Target, lytic murein transglycosylase from Enterobacteriaceae: MTGKSQPNACDKLFSVWRASGKQDPLAYLERIRLAMKAGNTGLVTVLAGQMPAEYQTIASAIITLANDPNNVLSFAWATGATDFTRQMAAVAFASVARQDAENARLMIPSLVQAQKLNEEQTQALRDIVAWRLMGNDVTRCAGEMAR

Starting minibinder, 65 residues: MTLEEVVELAEKVVKEQLEKHNISPEGRKRIERLIERMKKRPDKLEYYFEKIQDAFEEEFMAKLA

Folding the sequences together gives this model.
């Protein structure tokens, strides 16, 4: 099922992972993604650090990204463009947008280029930003009322 | 502007976005439940609206997968 949609680099990495005796790499990477989404940078550090030795360059990039999501463009340009790197970039991008939606909006063209995003994926980034901008007005009003 | 008026604005914004975007049936059900909770507890508007924001974000991020 998964082999036809994977780039050659992903196939090679998964082969090394399976040879290392570790469990399903996709499930492991999903744990990292969820930990990062939850803001649990300690868990991201532990999980990425436990990746096989062949992965330690990307593990370091993941840890750096989790500790400061503003590194999302540096991450995107430094890594290959795979489903995993796109998902990790998306999580960090959403974190940037929560903190500074206008800054995230400015990142979109470079992120699209770095990760070779198609139009649907690009629109998803635009939707994240637009939603945060719209929601900021509601949240500001609610905060003023609660005082 | 009153807190109840802010809740009405929030509900309108959320419903417009549910119609504008292709939200999964599961996501729509979750968001609609959160709207109703927000309306019943205006004093928790920020909490429930943040949960609604997270739910839309999850729907958008899923499209990158």
């Amino acid at each position: 099922m998964t082999g036809k949609s994977q780039p050659n680099a992903c196939d090679k990495l998964f082969s090394v992972w399976r040879a290392s005796g570790k469990q399903d790499p996709l499930a492991y990477l999903e744990r990292i993604r969820l930990a990062m989404k939850a803001g649990n940078t300690g868990l991201v550090t532990v999980l990425a650090g436990q990746m096989p030795a062949e992965y330690q360059t990307i593990a370091s990039a993941i840890i750096t990204l989790a500790n400061d999501p503003n590194n999302v463009l540096s991450f995107a340009w430094a890594t290959g463009a795979t489903d995993f790197t796109r998902q990790m970039a998306a999580v960090a991008f959403a974190s940037v947008a929560r903190q500074d939606a206008e800054n995230a909006r400015l990142m979109i063209p470079s992120l699209v280029q770095a990760q070779k995003l198609n139009e649907e994926q690009t629109q998803a980034l635009r939707d994240i930003v637009a939603w945060r901008l719209m929601g900021n007005d509601v949240t500001r009003c609610a905060g003023e009322m609660a005082r | 502007m009153t807190l109840e008026e802010v809740v009405e604005l929030a509900e309108k914004v959320v419903k417009e976005q549910l119609e504008k975007h292709n939200i999964s049936p599961e996501g729509r059900k979750r968001i609609e439940r959160l709207i109703e909770r927000m309306k019943k507890r205006p004093d928790k508007l920020e909490y429930y609206f943040e949960k609604i924001q997270d739910a839309f974000e999850e729907e958008f991020m899923a499209k990158l997968a």

The site is mostly helical. The target's Trp131 lies in the middle, flanked by a patch around Val138 and Ala142 and another around Ala90 and Leu125. Its Lys37, Arg98 and Arg132 supply positive charge. The binder covers this surface with helix 3, assisted by helix 1.

All structures here are computed, so read every effect on binding as a prediction, not a measurement. Each mutant alters the baseline, the best binder so far, and is compared with it.

## Mutant 1

In which direction does tyrosine in place of Phe56 push binding?

Prediction: Downward. Either ring on helix 3 rests against the target's Trp131. Elsewhere, binder Asp54 gains a salt bridge to target Arg98, while binder Leu64 loses its backbone hydrogen bond to target Gln121. The added hydroxyl may be awkward to accommodate.

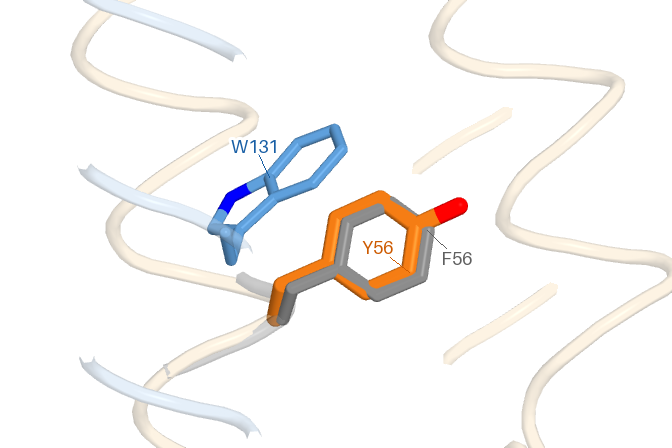
Tyrosine (orange) in place of Phe56 (gray), beside the target's Trp131 (blue). Here and below, any dashes link polar atoms that lie close in one sampled model; only those that persist from model to model count as bonds in the text.

## Mutant 2

Does asparagine in place of Lys63 leave binding unchanged?

Prediction: No, binding goes down. Near the end of helix 3, lysine grazes the target's Glu120, Gln121 and Ala124. The shorter, neutral asparagine no longer reaches Glu120, perhaps giving up a loose charge attraction.

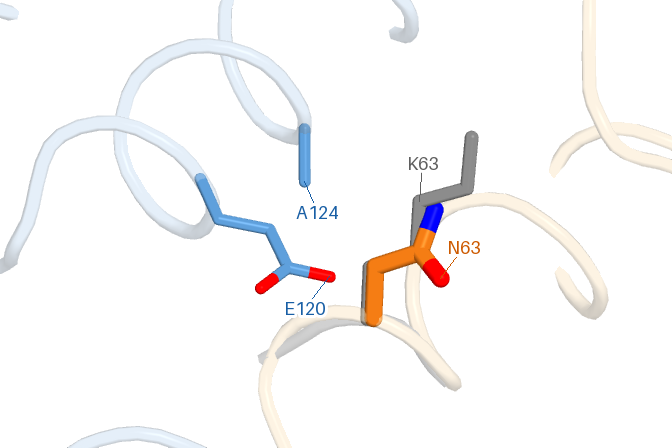
Asparagine in place of Lys63, with target Glu120 and Ala124.

## Mutant 3

Only improvements fit the budget. Does isoleucine in place of Glu46, with asparagine in place of Met61, qualify?

Prediction: It doesn't; binding falls. Ile46 settles against target Ala142. Further along helix 3, position 61 trades packing against the target's Lys37, Ala90 and Val91 for hydrogen bonds to its Arg33 and Gln87 backbone. Those bonds may not repay the lost nonpolar contact, but neither substitution is tested alone.

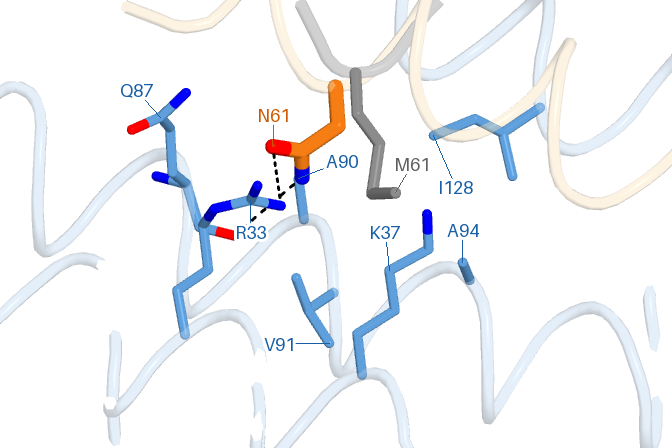
Asparagine in place of Met61, with target Arg33, Gln87, Ala90 and Val91.

## Mutant 4

Which way does phenylalanine in place of Leu45 move binding?

Prediction: Upward, making this the baseline. Both side chains reach from helix 3 to the target's Ala142. A broad ring may cover that small nonpolar residue better, although no new contact accounts for the gain.

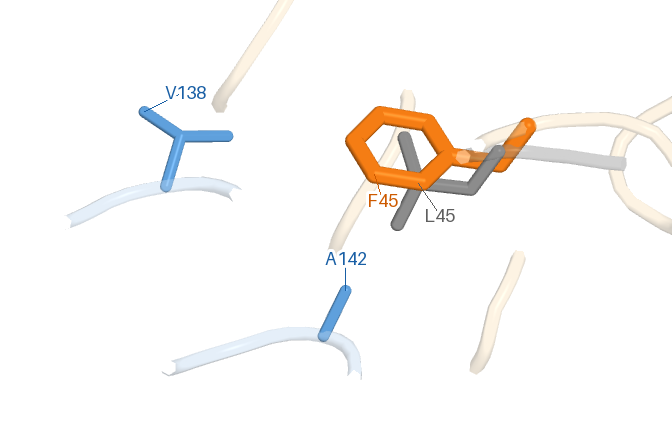
Phenylalanine in place of Leu45, with target Val138 and Ala142.

## Mutant 5

Is binding the same with tyrosine in place of Met61?

Prediction: No, it drops sharply. Tyrosine keeps the target's Ala90 and Val91, leaves its Lys37, and adds its Arg33 and Ala94. Binder Leu64 meanwhile loses target Leu117. Despite new contacts here and elsewhere, the rigid ring may be too bulky for this spot.

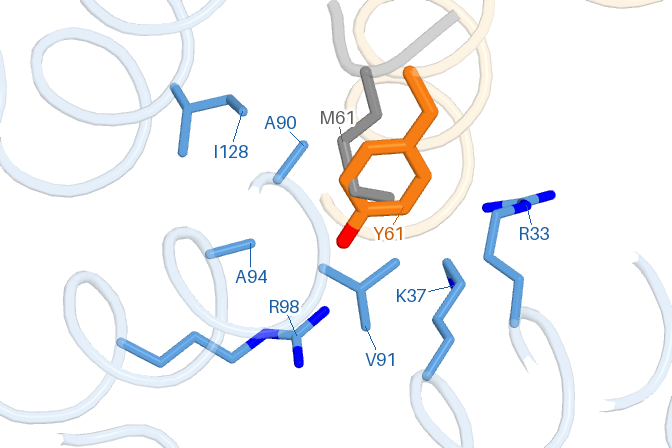
Tyrosine in place of Met61, with target Arg33, Ala90, Val91 and Ala94.

## Mutant 6

If only stronger binders are funded, does phenylalanine in place of Val14, with serine in place of Lys63, qualify?

Prediction: It doesn't; binding falls steeply. On helix 1, Phe14 presses against target Trp131, which valine only brushes, but binder Gln17 loses target Met134. Ser63 keeps lysine's faint contacts without its charge. Crowding by the ring, the missing charge, or both could be responsible.

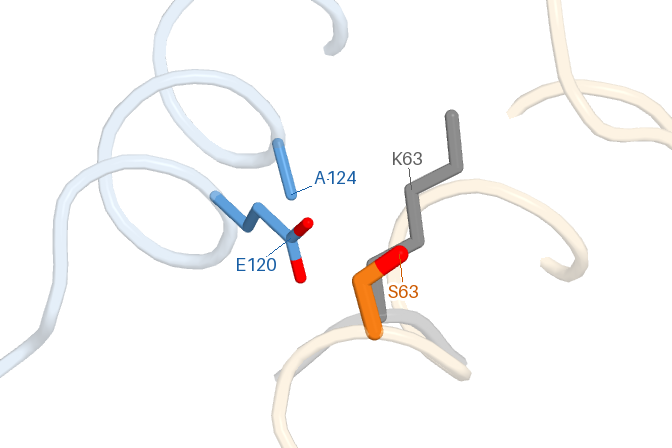
Serine in place of Lys63, with target Glu120 and Ala124.

## Mutant 7

In which direction does leucine in place of Ile52 push binding?

Prediction: Nowhere much, so Ile52 stays. Both isomers only skim the target's Trp131 from helix 3, which may be why their branching matters little.

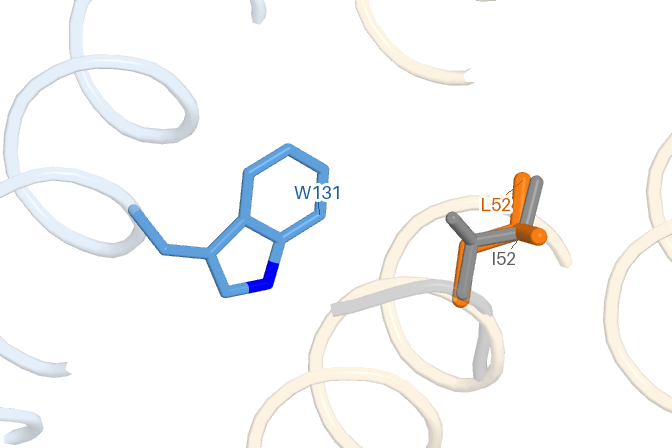
Leucine in place of Ile52, with target Trp131.

## Mutant 8

Does methionine in place of Ala10, with leucine in place of Phe49, leave binding unchanged?

Prediction: No, it goes down. Met10 extends from helix 1 onto the target's Val138 and Ala142. On helix 3, Phe49 covers the target's Trp131, Gly135 and Val138, whereas leucine merely grazes its Thr139. Losing the ring plausibly outweighs the added reach, though the effects are not separated.

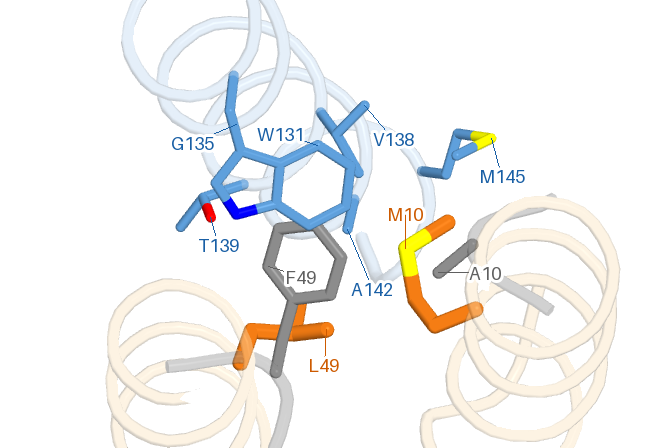
Leucine in place of Phe49 and methionine in place of Ala10, with target Trp131, Gly135, Val138 and Ala142.

## Mutant 9

The budget covers only gains. Does aspartate in place of Glu58, with phenylalanine in place of Leu64, qualify?

Prediction: It qualifies; binding rises, and both enter the baseline. Asp58 keeps the salt bridge to target Lys37 with less packing. At the tip of helix 3, Phe64 retains the target's Ala90, Leu117 and Leu125, gives up Ala124, and lies against Arg86 and Gln121. Its backbone hydrogen bond moves from target Gln121 to Gln87. The ring may fill this partly nonpolar patch better, but this pair alone cannot assign credit.

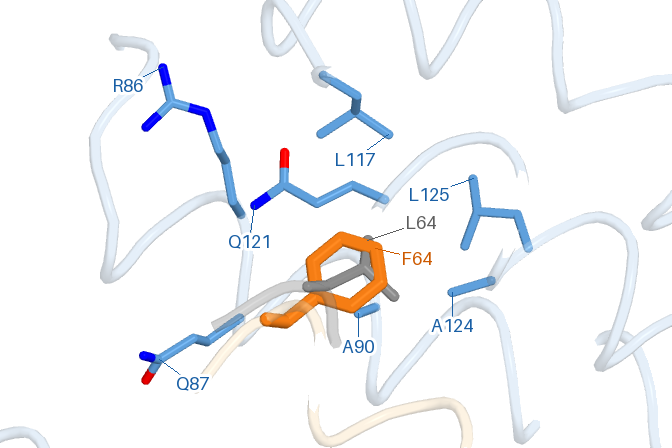
Phenylalanine in place of Leu64, with target Arg86, Gln87, Ala90, Leu117 and Leu125.

## Mutant 10

Where does alanine in place of Glu57 send binding?

Prediction: Downward. From the middle of helix 3, glutamate touches the target's Ala94 and forms salt bridges with its Arg98 and Arg132. Alanine does neither. Binder Glu50 picks up target Arg98, apparently without making up the loss.

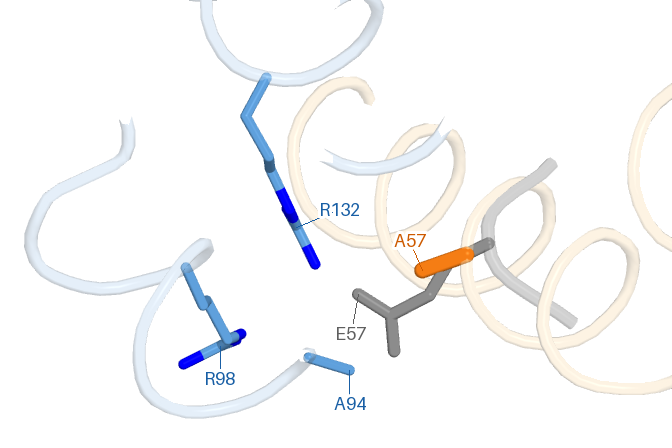
Alanine in place of Glu57, with target Ala94, Arg98 and Arg132.

## Mutant 11

Is binding unchanged by leucine in place of Val6 and methionine in place of Phe49?

Prediction: No, it is much weaker. On helix 1, Leu6 adds the target's Cys141 and Met145 to valine's contact with Ala142. Met49, however, leaves the target's Gly135 and Val138 and finds no lasting partner. The missing ring is the likelier cause, though it is not isolated here.

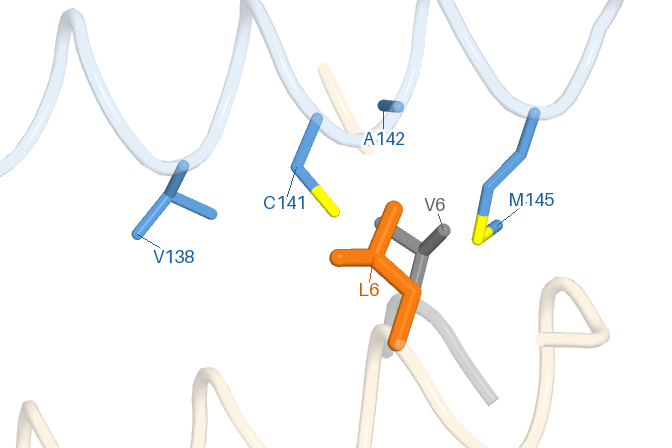
Leucine in place of Val6, with target Cys141, Ala142 and Met145.

## Mutant 12

With money only for better binders, does valine in place of Met61 qualify?

Prediction: It doesn't; binding is about flat, and Met61 stays. In this baseline, methionine lies against the target's Ala90, Val91 and Ile128, which valine scarcely reaches. Close packing here seems dispensable when the replacement is compact and nonpolar.

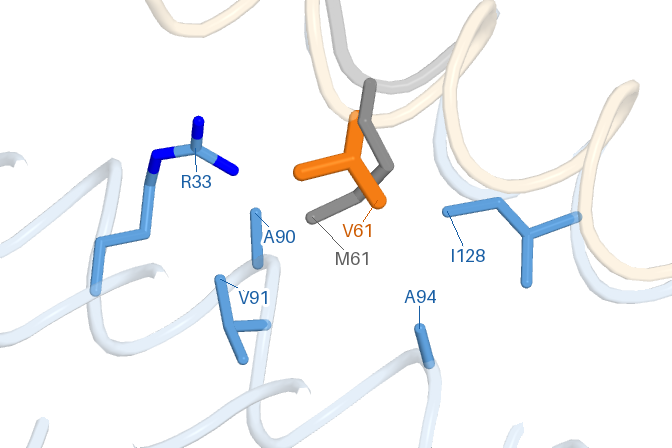
Valine in place of Met61, with target Ala90, Val91 and Ile128.

## Mutant 13

In which direction does lysine in place of Phe49 push binding?

Prediction: Steeply downward. Lysine makes a hydrogen bond to the target's Thr139 but abandons its Gly135 and Val138. Glycine has no side chain, so it leaves an open stretch of helix surface that probably suits a flat ring better than a flexible, charged chain.

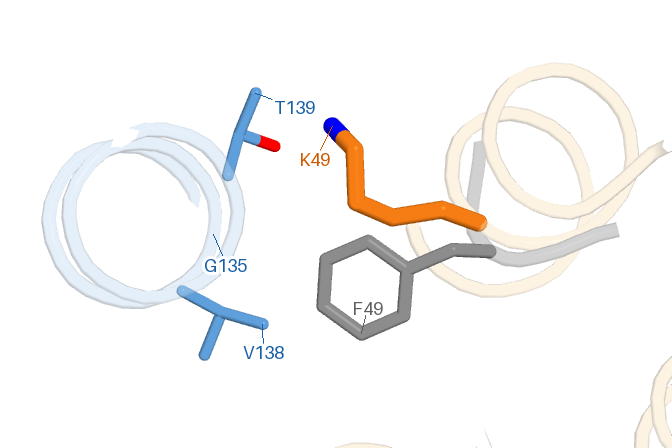
Lysine in place of Phe49, with target Gly135, Val138 and Thr139.

## Mutant 14

Does leucine in place of Ile52, with glutamate in place of Asp58, leave binding unchanged?

Prediction: Yes, roughly, and the baseline stands. Leu52 again skims target Trp131, while Glu58 keeps the salt bridge to target Lys37 and restores packing there. Either acid seems to serve, which points to Phe64 as the source of the gain in mutant 9.

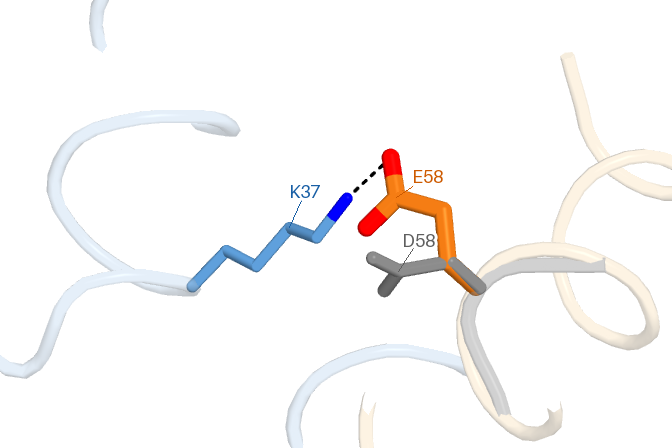
Glutamate in place of Asp58, with target Lys37.

## Mutant 15

Only gains get funded. Does arginine in place of Ala10, with glutamine in place of Phe64, qualify?

Prediction: It doesn't; binding drops a long way. Gln64 hydrogen-bonds to the target's Gln121 but loses its Leu117 and Leu125. Arg10 reaches the target's Val138 and Thr139, while binder Phe49 loses hold of that valine. Either uncovering the leucines or disturbing Phe49 could be costly.

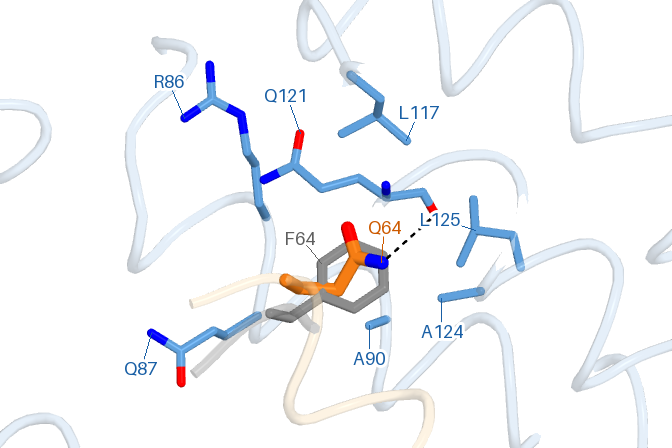
Glutamine in place of Phe64, with target Leu117, Gln121 and Leu125.

## Mutant 16

Which way does serine in place of Phe49 move binding?

Prediction: Far downward. Small, polar serine lets go of the target's Gly135 and Val138 and only brushes its Thr139. As with lysine, the likely cost is the nonpolar cover that the ring provides.

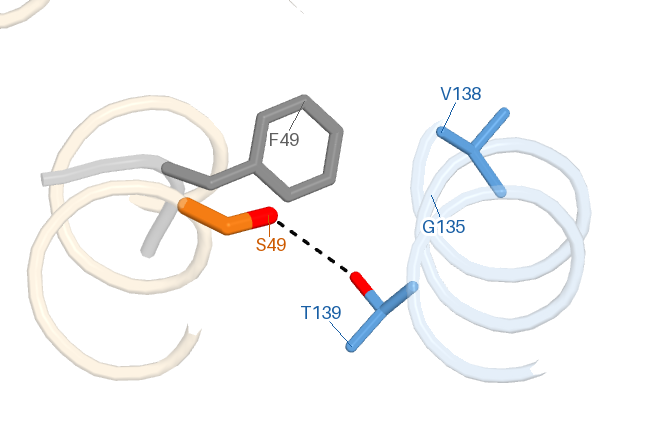
Serine in place of Phe49, with target Gly135, Val138 and Thr139.

## Mutant 17

Is binding the same with glutamate in place of both Val14 and Ala65?

Prediction: Yes, about the same, and neither is kept. Glu14 meets target Trp131 more fully than valine does. At the binder's end, Glu65 grazes target Gln87, as alanine does, and also target Arg33. Neither new charge forms a salt bridge, which may explain the lack of effect.

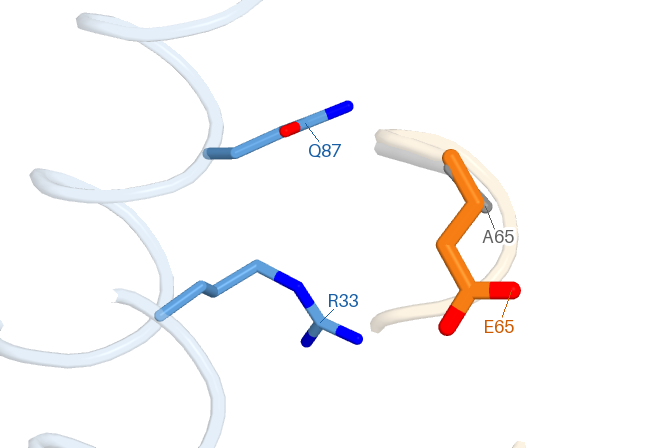
Glutamate in place of Ala65, with target Arg33 and Gln87.

## Mutant 18

On a budget reserved for improvements, does alanine in place of Phe56 qualify?

Prediction: It doesn't; binding is essentially level. Even alanine reaches the target's Trp131. Binder Gln53 loses its contacts with that tryptophan, but binder Val14 gains one, and binder His21 hydrogen-bonds to target Asp127. These shifts may cancel, and a ring at position 56 appears unnecessary.

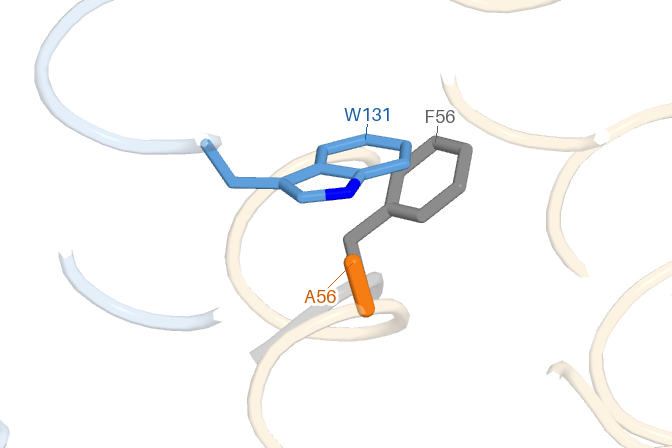
Alanine in place of Phe56, with target Trp131.

## Mutant 19

In which direction does methionine in place of Phe56 push binding?

Prediction: Upward, and Met56 joins the baseline. Like phenylalanine, tyrosine and alanine, it rests on the target's Trp131, so the contacts alone do not explain the gain. Its flexible chain may fit the tryptophan better than a rigid ring while covering more of it than alanine.

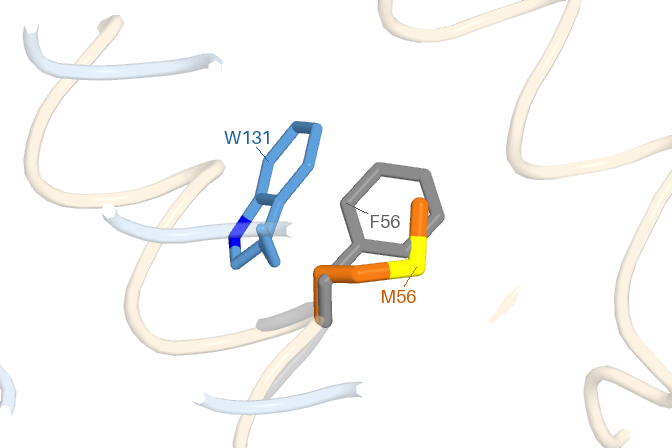
Methionine in place of Phe56, with target Trp131.

## The resulting design

Best design overall: MTLEEVVELAEKVVKEQLEKHNISPEGRKRIERLIERMKKRPDKFEYYFEKIQDAMEDEFMAKFA

It carries Phe45, Met56, Asp58 and Phe64. Its predicted binding is far better than the starting design's, and its interface is modelled with confidence.

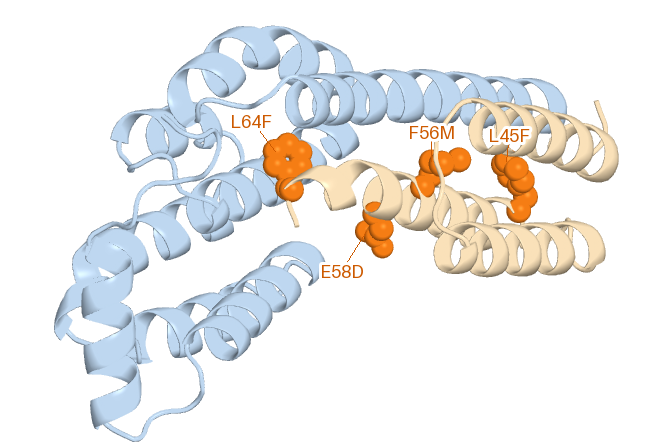
The final complex, with the target pale blue, the binder pale orange and the side chains that differ from the start as orange spheres.

## What this target wants

The predictions favor a helix with phenylalanines toward both ends of its binding face. Phe45 covers the target's Val138 and Ala142, Phe49 its Gly135 and Val138, and Phe64 the patch around its Leu117 and Leu125. Every mutant lacking Phe49 fares worse, while the case for Phe64 rests on paired substitutions.

In the middle, methionine is the preferred choice tried at position 56. It shares the target's Trp131 with binder Gln17, Gln53 and Phe60, which are never varied. The predictions also favor acids facing the target's positive charges: Glu57 for its Arg98 and Arg132, and apparently either acid at position 58 for its Lys37. Binder position 61 accepts methionine or valine, and lysine does best at 63.

They argue against tyrosine at 56 or 61, removing the charge at 57 or 63, and trading nonpolar cover for hydrogen bonds.